Side-chain changes in an antibody Fv against an ANR family transcriptional regulator

A cysteine in a loop between helices is the most distinctive residue of this site, an otherwise largely helical surface where lysines mix with aromatic and aliphatic side chains. The target is an ANR family transcriptional regulator from Enterobacterales, and the binder is an antibody Fv. All structures and binding effects described here are model predictions, and experiments might show something different.

Target sequence: MDKYHQFARIAVKAECDECYLTALQFWQKSIKTKEGYLHREWVNKRIEMCKNKIARKQKNSYQFYAK

Starting design: VH: EVQLVESGGGLVQPGGSLRLSCAASGLNLGLFGMNWVRQAPGKGLEWVGEIKPKEQGSTTHYAESVKGRFTISRDDSKNSLYLQMNSLKTEDTAVYYCARNHVDIDNNFGAGNGLSPWGQGTTVTVSS VL: DIVMTQTPLSLSVTPGQPASISCKSSQSVEDDADDLLLNWVLQKPGQSPQRLIYEASNRDSGVPDRFSGSGSGTDFTLKISRVEAEDVGVYYCMQTLGNPTFGQGTKLEIK

A model of the two together, with the target as the first chain:
Amino acid sequence: MDKYHQFARIAVKAECDECYLTALQFWQKSIKTKEGYLHREWVNKRIEMCKNKIARKQKNSYQFYAK
Amino acid sequence: EVQLVESGGGLVQPGGSLRLSCAASGLNLGLFGMNWVRQAPGKGLEWVGEIKPKEQGSTTHYAESVKGRFTISRDDSKNSLYLQMNSLKTEDTAVYYCARNHVDIDNNFGAGNGLSPWGQGTTVTVSS
Amino acid sequence: DIVMTQTPLSLSVTPGQPASISCKSSQSVEDDADDLLLNWVLQKPGQSPQRLIYEASNRDSGVPDRFSGSGSGTDFTLKISRVEAEDVGVYYCMQTLGNPTFGQGTKLEIK
Repeated sequence: MDKYHQFARIAVKAECDECYLTALQFWQKSIKTKEGYLHREWVNKRIEMCKNKIARKQKNSYQFYAK
Repeated sequence: EVQLVESGGGLVQPGGSLRLSCAASGLNLGLFGMNWVRQAPGKGLEWVGEIKPKEQGSTTHYAESVKGRFTISRDDSKNSLYLQMNSLKTEDTAVYYCARNHVDIDNNFGAGNGLSPWGQGTTVTVSS
Repeated sequence: DIVMTQTPLSLSVTPGQPASISCKSSQSVEDDADDLLLNWVLQKPGQSPQRLIYEASNRDSGVPDRFSGSGSGTDFTLKISRVEAEDVGVYYCMQTLGNPTFGQGTKLEIK
């Protein structure tokens, strides 16, 4: 299995587990591979989704602690 | 808006113990890897250890110089990071910083891209 | 651990002149995705460290474009095209491929 598919497989599993930091890290690794470049439009959408999920969790937790 | 504030430093004799705290505001510590870094007087920076994000099992790793003596932990209910230091030696004298393992959620494309932000530091002096 | 060696350890520079700092690692700091896990950090007098450059050449937000990073393999360079008074402090290179390690630091002073 090439590096793109190895990284993407981990990223997908992490998304399913709602582990968005792990998913983000492995999507970012995958996009740097030769095959990842071929899929870059789709992978960038996954990266953006993971970033948005992390940012939302950060914002919600900040509001909780600030109360 | 993001701020890390260390506390708990002080003067202690060799063989003693201290617990350092790092309180976060504007940042949920459990979402990110967190690190302790120290700086001896007039010296450079030395990494002490890390705790992984909660989603990665909160596993800890330590520099060889402190392994077995220092323990990193995190309390999610207080949004705080801790460094328990036991069996202190004079060479542990330093300013101790906490720092987040950076994950760029703004637009940078890069994982594991160093430490940002850093706290202001707390001073530990180990002396007879 | 990966040993990071900086040269020079001290610089005294006339304002407006360029400055250059070298950092050599004992082994490659390139990860499996070809990212160079090399950072430059500045500690201004009386302040905590702050990140300047990540992945060898990318400026952090708010860092002036007179700062530039370059290098590959084990050899890295930080350049300041025109040194200003606010640039004084100690510059560290740092790798994060393995357990993070820092160079010895380079103290930049205004002559």

Binder residues are marked HC (heavy chain) or LC (light chain), and numbering runs sequentially along each chain shown. Each round is compared with the reference, the best design so far, which is initially the starting design.

1. HC p.Glu55Trp + HC p.Gln56Thr reduces predicted binding. In CDR-H2, an acid becomes a bulky aromatic residue and its neighbour becomes shorter and branched. Neither the starting design nor the variant can be placed reliably on the target, so contacts cannot explain the difference. Both changes are dropped.

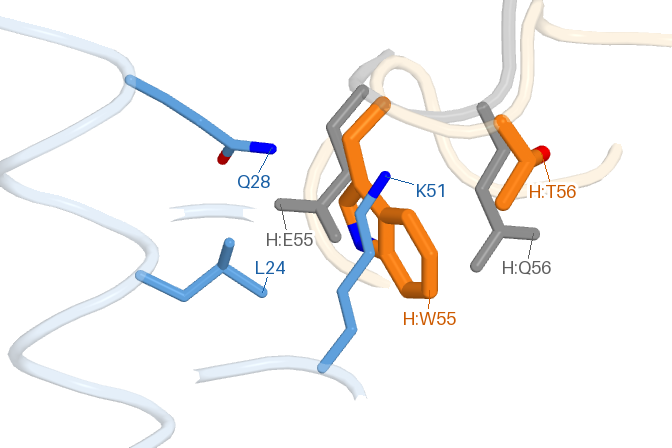
HC p.Glu55Trp + HC p.Gln56Thr is shown with the old binder laid onto the new pose, old side chains in gray, new ones in orange, and target Leu24, Gln28 and Lys51 in blue. Only one of the repeated predictions is pictured each time, with dashes for its possible hydrogen bonds; some don't hold up in repeat predictions, and the text doesn't count them.

2. HC p.Gln56Leu is predicted to be harmful. Leucine is close to glutamine in size but lacks its hydrogen-bonding amide. Polarity may matter at this CDR-H2 position, although the binding geometry remains too uncertain to identify a partner. The starting design stays the reference.

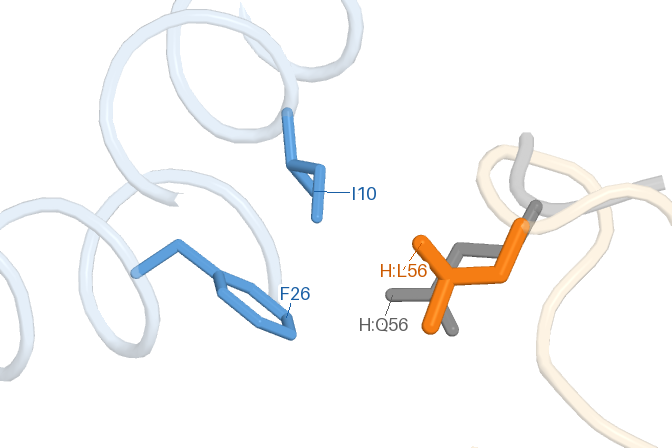
HC p.Gln56Leu is shown with target Ile10 and Phe26, the old binder laid onto the new pose.

3. With HC p.Phe109Leu, predicted binding is essentially unchanged. This CDR-H3 position loses its aromatic ring but stays hydrophobic. The Fv has no well-defined placement with either residue, and the change is not kept.

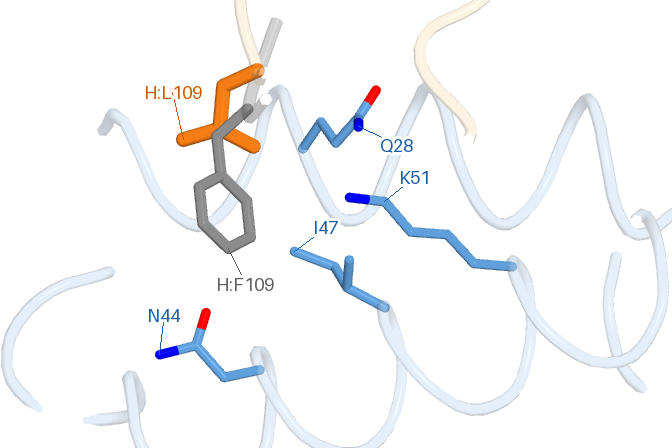
HC p.Phe109Leu appears with target Gln28, Asn44, Ile47 and Lys51.

4. HC p.Gly26Lys + HC p.Ile105Leu improves predicted binding, and the Fv now takes up a defined position. In CDR-H1, HC Lys26 hydrogen-bonds through its backbone to target Gln58 and rests against target Tyr62. In CDR-H3, HC Leu105 makes a hydrophobic contact with target Ile54. Replacing a flexible glycine may steady one loop, and the different branching of leucine may improve the fit of the other, but their contributions cannot be separated. Both enter the reference.

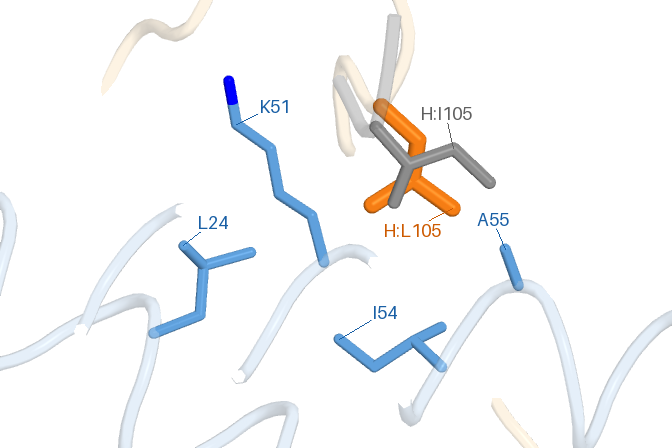
HC p.Ile105Leu is drawn with target Leu24, Lys51, Ile54 and Ala55.

5. Predicted affinity decreases sharply with HC p.Leu27Phe + LC p.Ala33Tyr.

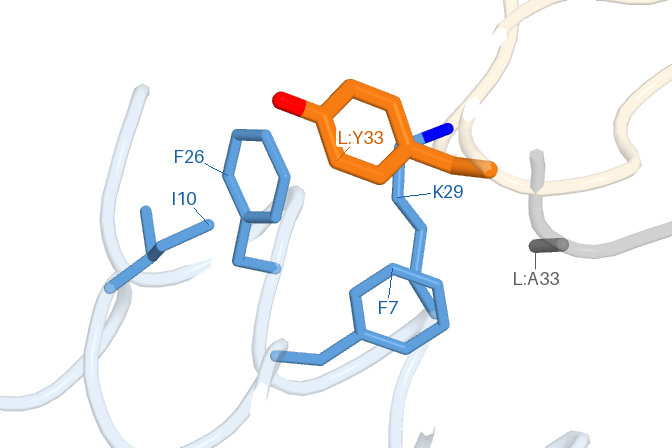
LC p.Ala33Tyr is shown with target Phe7, Ile10, Phe26 and Lys29.

6. HC p.Leu31Tyr + HC p.Glu55Asp is expected to give a much weaker binder. In the reference, HC Leu31 of CDR-H1 lies against target Lys57 and Gln58. HC Glu55 rests on target Cys19 and Leu21 and hydrogen-bonds to the backbone of target Tyr20, Leu21 and Thr22, as well as to that threonine's side chain. The variant has no dependable placement. Aspartate keeps the charge but may be too short to reach, while tyrosine may be too large for its space. Either could be responsible, and neither is kept.

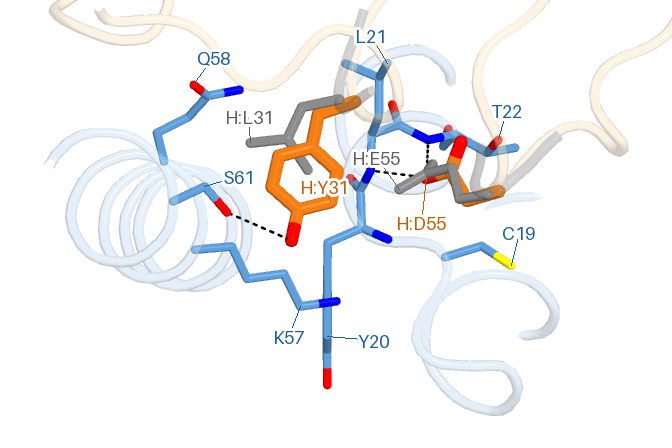
HC p.Leu31Tyr + HC p.Glu55Asp appears with target Cys19 to Thr22, Lys57, Gln58 and Ser61.

7. With HC p.Asn28Tyr, predicted affinity increases. The CDR-H1 asparagine touches and hydrogen-bonds to target Ser61. Tyrosine gives up that bond but extends across target Ser61, Tyr62 and Tyr65, while its backbone keeps the hydrogen bond to target Gln58. Broader packing on this aromatic stretch of helix probably outweighs the lost polar contact. The change is carried forward.

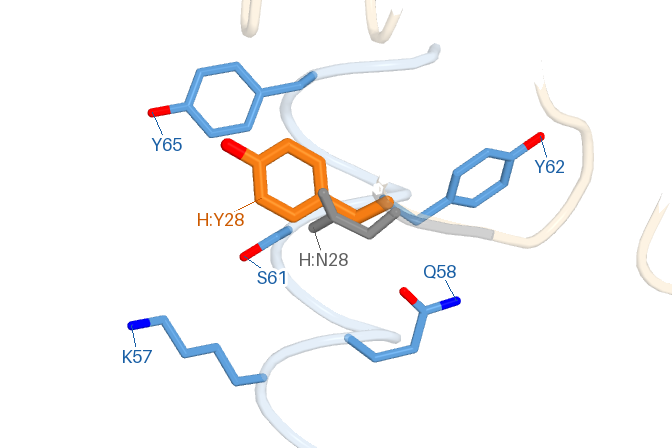
HC p.Asn28Tyr is drawn with target Lys57, Gln58, Ser61, Tyr62 and Tyr65.

8. HC p.Leu27Arg reduces predicted binding. Arginine lies against target Gln58, which leucine only grazes, and HC Asp76 gains contact with target Tyr65. However, the backbone hydrogen bond from HC Lys26 to target Gln58 disappears. Leucine may serve mainly to hold CDR-H1 in shape, a role that added contact does not replace. The reference is retained.

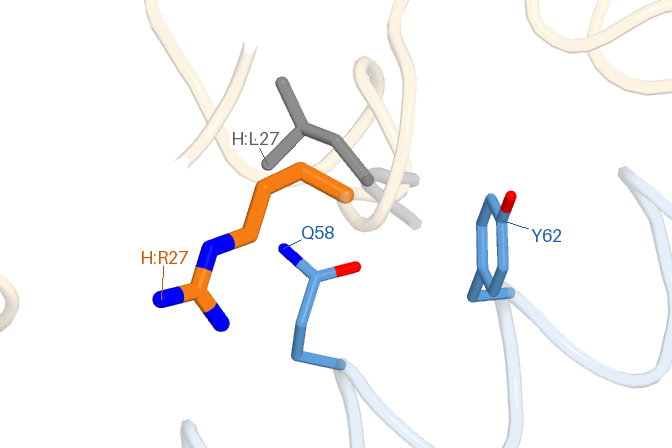
HC p.Leu27Arg is shown with target Gln58 and Tyr62.

9. HC p.Phe109Thr + LC p.Asp35Thr greatly improves predicted binding. HC residue 109 makes no consistent contact with the target before or after. In CDR-L1, LC Asp35 touches target Lys32 and forms a salt bridge with it, whereas LC Thr35 forms a hydrogen bond to it. These contacts do not explain so large a gain. An indirect effect on CDR-H3 is possible, but neither change can be credited alone. Both join the reference.

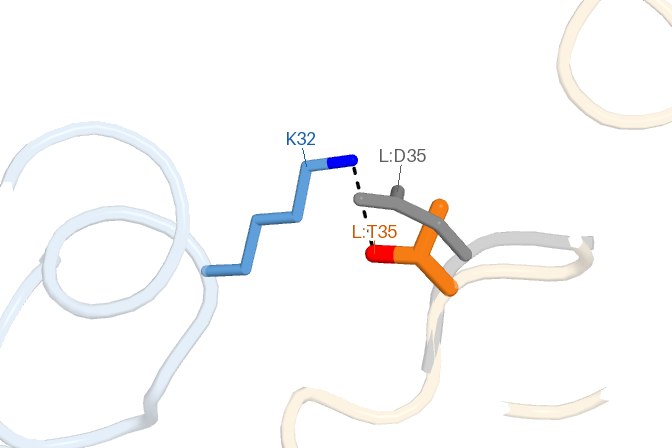
LC p.Asp35Thr appears with target Lys32.

10. HC p.Pro53Ile is predicted to be very harmful. Both residues sit against target Leu21, so the differences lie elsewhere. HC Glu55 gains a salt bridge to target Lys57 but loses its bond to the backbone of target Tyr20. HC Ser77 meets target Tyr65, while HC Phe32 leaves target Ile54 and HC Lys26 loses its backbone bond to target Gln58. The rigid, compact proline probably helps align CDR-H2 and the surrounding interface, and it stays in the reference.

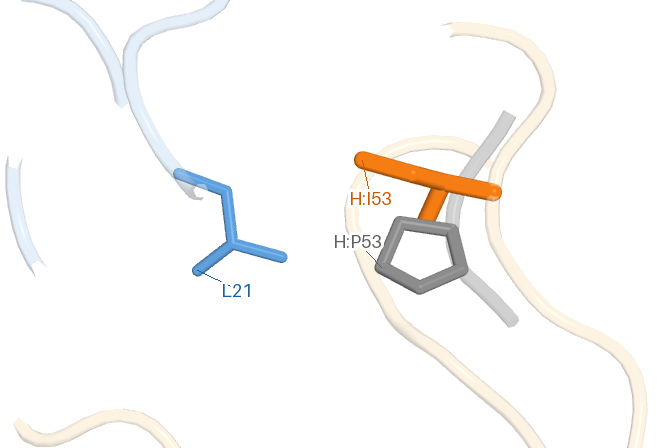
HC p.Pro53Ile is drawn with target Leu21.

11. HC p.Leu27Phe + HC p.Tyr28Asn yields what is expected to be a weaker binder. Phenylalanine, like leucine, only brushes target Gln58 and Tyr62. Asparagine recovers its hydrogen bond to target Ser61 but gives up the packing against target Tyr62 and Tyr65. HC Lys26 also loses its backbone bonds to target Gln58 and Tyr62. New contacts of HC Phe32 with target Gln58 and HC Ala111 with target Gln28 apparently do not compensate. The result agrees with round 7, although phenylalanine may contribute, and both changes are discarded.

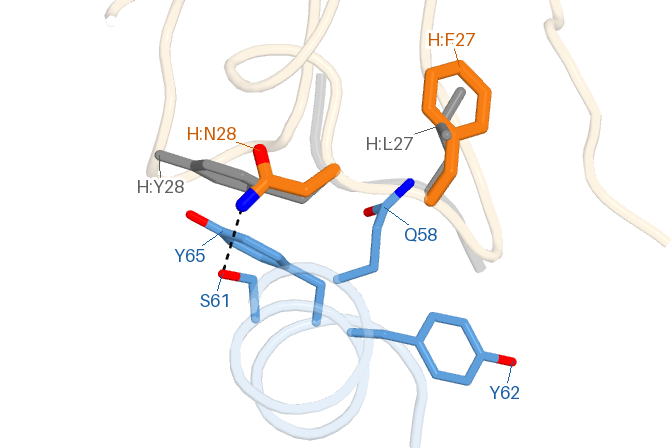
HC p.Leu27Phe + HC p.Tyr28Asn is shown with target Gln58, Ser61, Tyr62 and Tyr65.

12. With HC p.Glu55Thr + HC p.Val103Tyr, predicted affinity decreases steeply. In the reference, HC Glu55 bonds to the target backbone from Tyr20 to Thr22, and HC Val103 of CDR-H3 touches target Leu21. The variant cannot be positioned with confidence. A carboxylate suits the exposed backbone amides at the start of a helix, and short, neutral threonine is probably a poor substitute. Tyrosine could also crowd target Leu21, so the cause is unresolved. The reference stands.

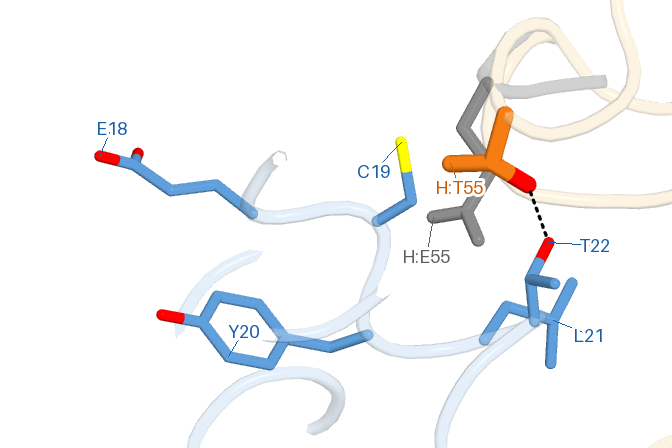
HC p.Glu55Thr appears with target Glu18, Cys19, Tyr20, Leu21 and Thr22.

13. LC p.Thr35Arg leaves predicted binding about the same. The hydrogen bond to target Lys32 gives way to packing against target Lys29 and Lys32, with the arginine's positive charge close to that of Lys29. Added contact may offset the repulsion, or the position may simply be tolerant. Threonine is retained.

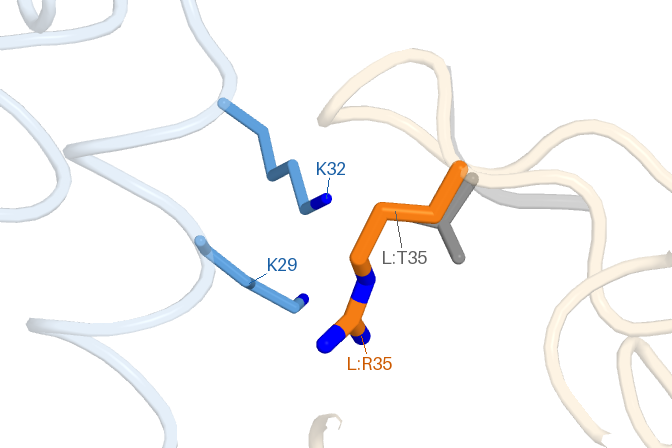
LC p.Thr35Arg is drawn with target Lys29 and Lys32.

14. LC p.Asp34Gln is predicted to be harmless, though of no benefit. The CDR-L1 aspartate makes only glancing contact with target Lys3, and glutamine has no lasting partner. A charge so peripheral seems to contribute little, and the reference stays as it is.

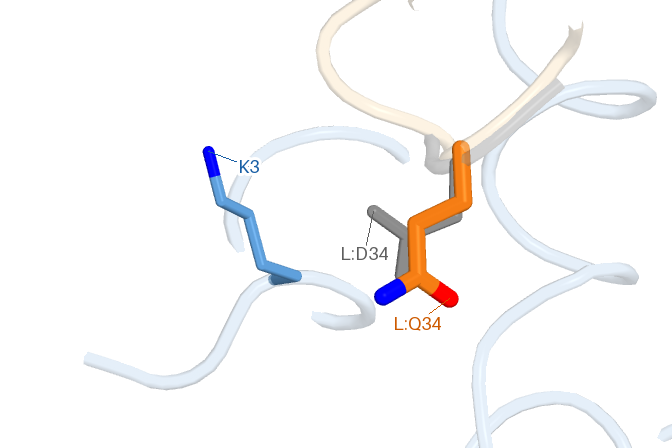
LC p.Asp34Gln is shown with target Lys3.

15. HC p.Leu31Lys strongly reduces predicted binding. Leucine lies against target Lys57 and Gln58, whereas the lysine variant has no reliable placement. A plausible reading is that leucine fits the nonpolar stems of those side chains, while lysine fits poorly and brings like charges together. This single change shows that the position is sensitive in its own right, which round 6 could not establish. Leucine is kept.

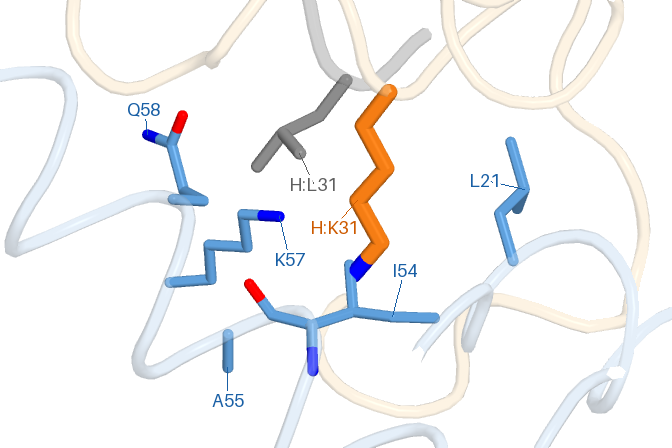
HC p.Leu31Lys appears with target Leu21, Ile54, Ala55, Lys57 and Gln58, the variant laid onto the earlier design's pose.

16. With HC p.Pro53Ala + LC p.Thr35Asp, predicted affinity decreases. Alanine scarcely reaches target Leu21, against which proline rests, and may also loosen CDR-H2. Aspartate restores the packing and salt bridge with target Lys32 in place of threonine's hydrogen bond. The loss cannot be assigned to either change, but regaining a salt bridge evidently does not guarantee a better design. Neither is adopted.

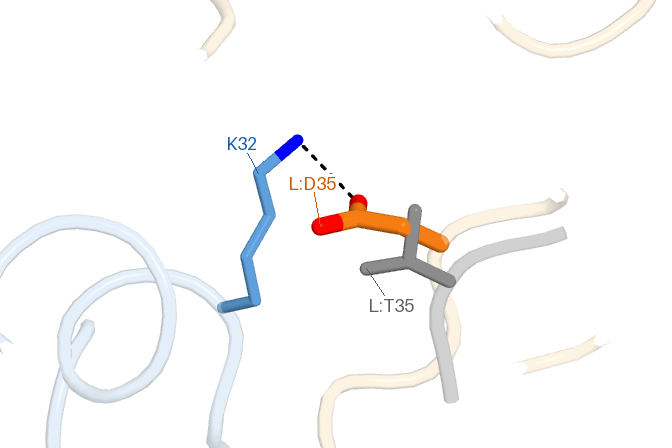
LC p.Thr35Asp is drawn with target Lys32.

The best design overall is the reference established in round 9, carrying HC p.Gly26Lys + HC p.Asn28Tyr + HC p.Ile105Leu + HC p.Phe109Thr + LC p.Asp35Thr. It is expected to be a much stronger binder than the starting design, and its interface is modelled with confidence.

Final design: VH: EVQLVESGGGLVQPGGSLRLSCAASKLYLGLFGMNWVRQAPGKGLEWVGEIKPKEQGSTTHYAESVKGRFTISRDDSKNSLYLQMNSLKTEDTAVYYCARNHVDLDNNTGAGNGLSPWGQGTTVTVSS VL: DIVMTQTPLSLSVTPGQPASISCKSSQSVEDDADTLLLNWVLQKPGQSPQRLIYEASNRDSGVPDRFSGSGSGTDFTLKISRVEAEDVGVYYCMQTLGNPTFGQGTKLEIK

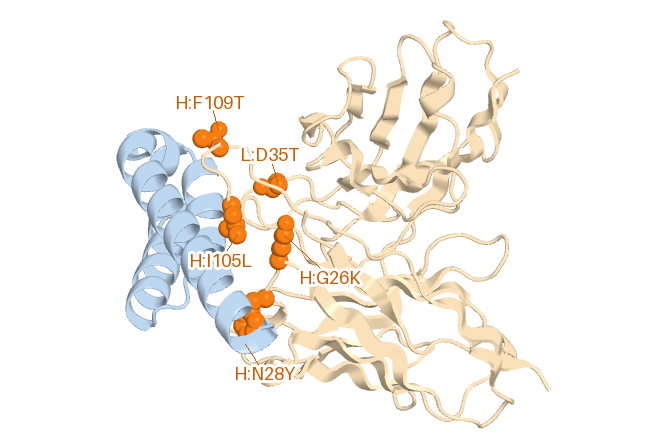
The whole final complex is shown with the target in pale blue, the binder in pale orange and the side chains that differ from the start as orange spheres.

Against this target, the predictions favor hydrophobic and aromatic packing along the helix from target Lys51 to Tyr65. Single changes support tyrosine at HC 28, against target Tyr62 and Tyr65, and leucine at HC 31, against target Lys57 and Gln58. HC Phe32 and HC Leu105 cover target Ile54, and backbone hydrogen bonds tie CDR-H1 to target Gln58 and CDR-H3 to target Lys51. Around target Leu21, the favored arrangement has proline at HC 53, glutamate at HC 55 reaching the target backbone, glutamine at HC 56 bonding to target Thr22, and a compact valine at HC 103.

On the light chain, the favored design pairs LC Asp32 with target Lys29 and LC Glu55 with target Lys32, and sets the small LC Ala33 beside target Phe7. LC 34 tolerates glutamine and LC 35 tolerates arginine. Support for the residues at HC 26, 55, 103, 105 and 109, for alanine at LC 33 and for threonine over aspartate at LC 35 comes only from paired changes. The predictions argue against replacing HC Pro53, placing positive charge at HC 27 or 31 and, less certainly, shortening HC Glu55 or putting large aromatic rings at HC 27, HC 31, HC 103 or LC 33.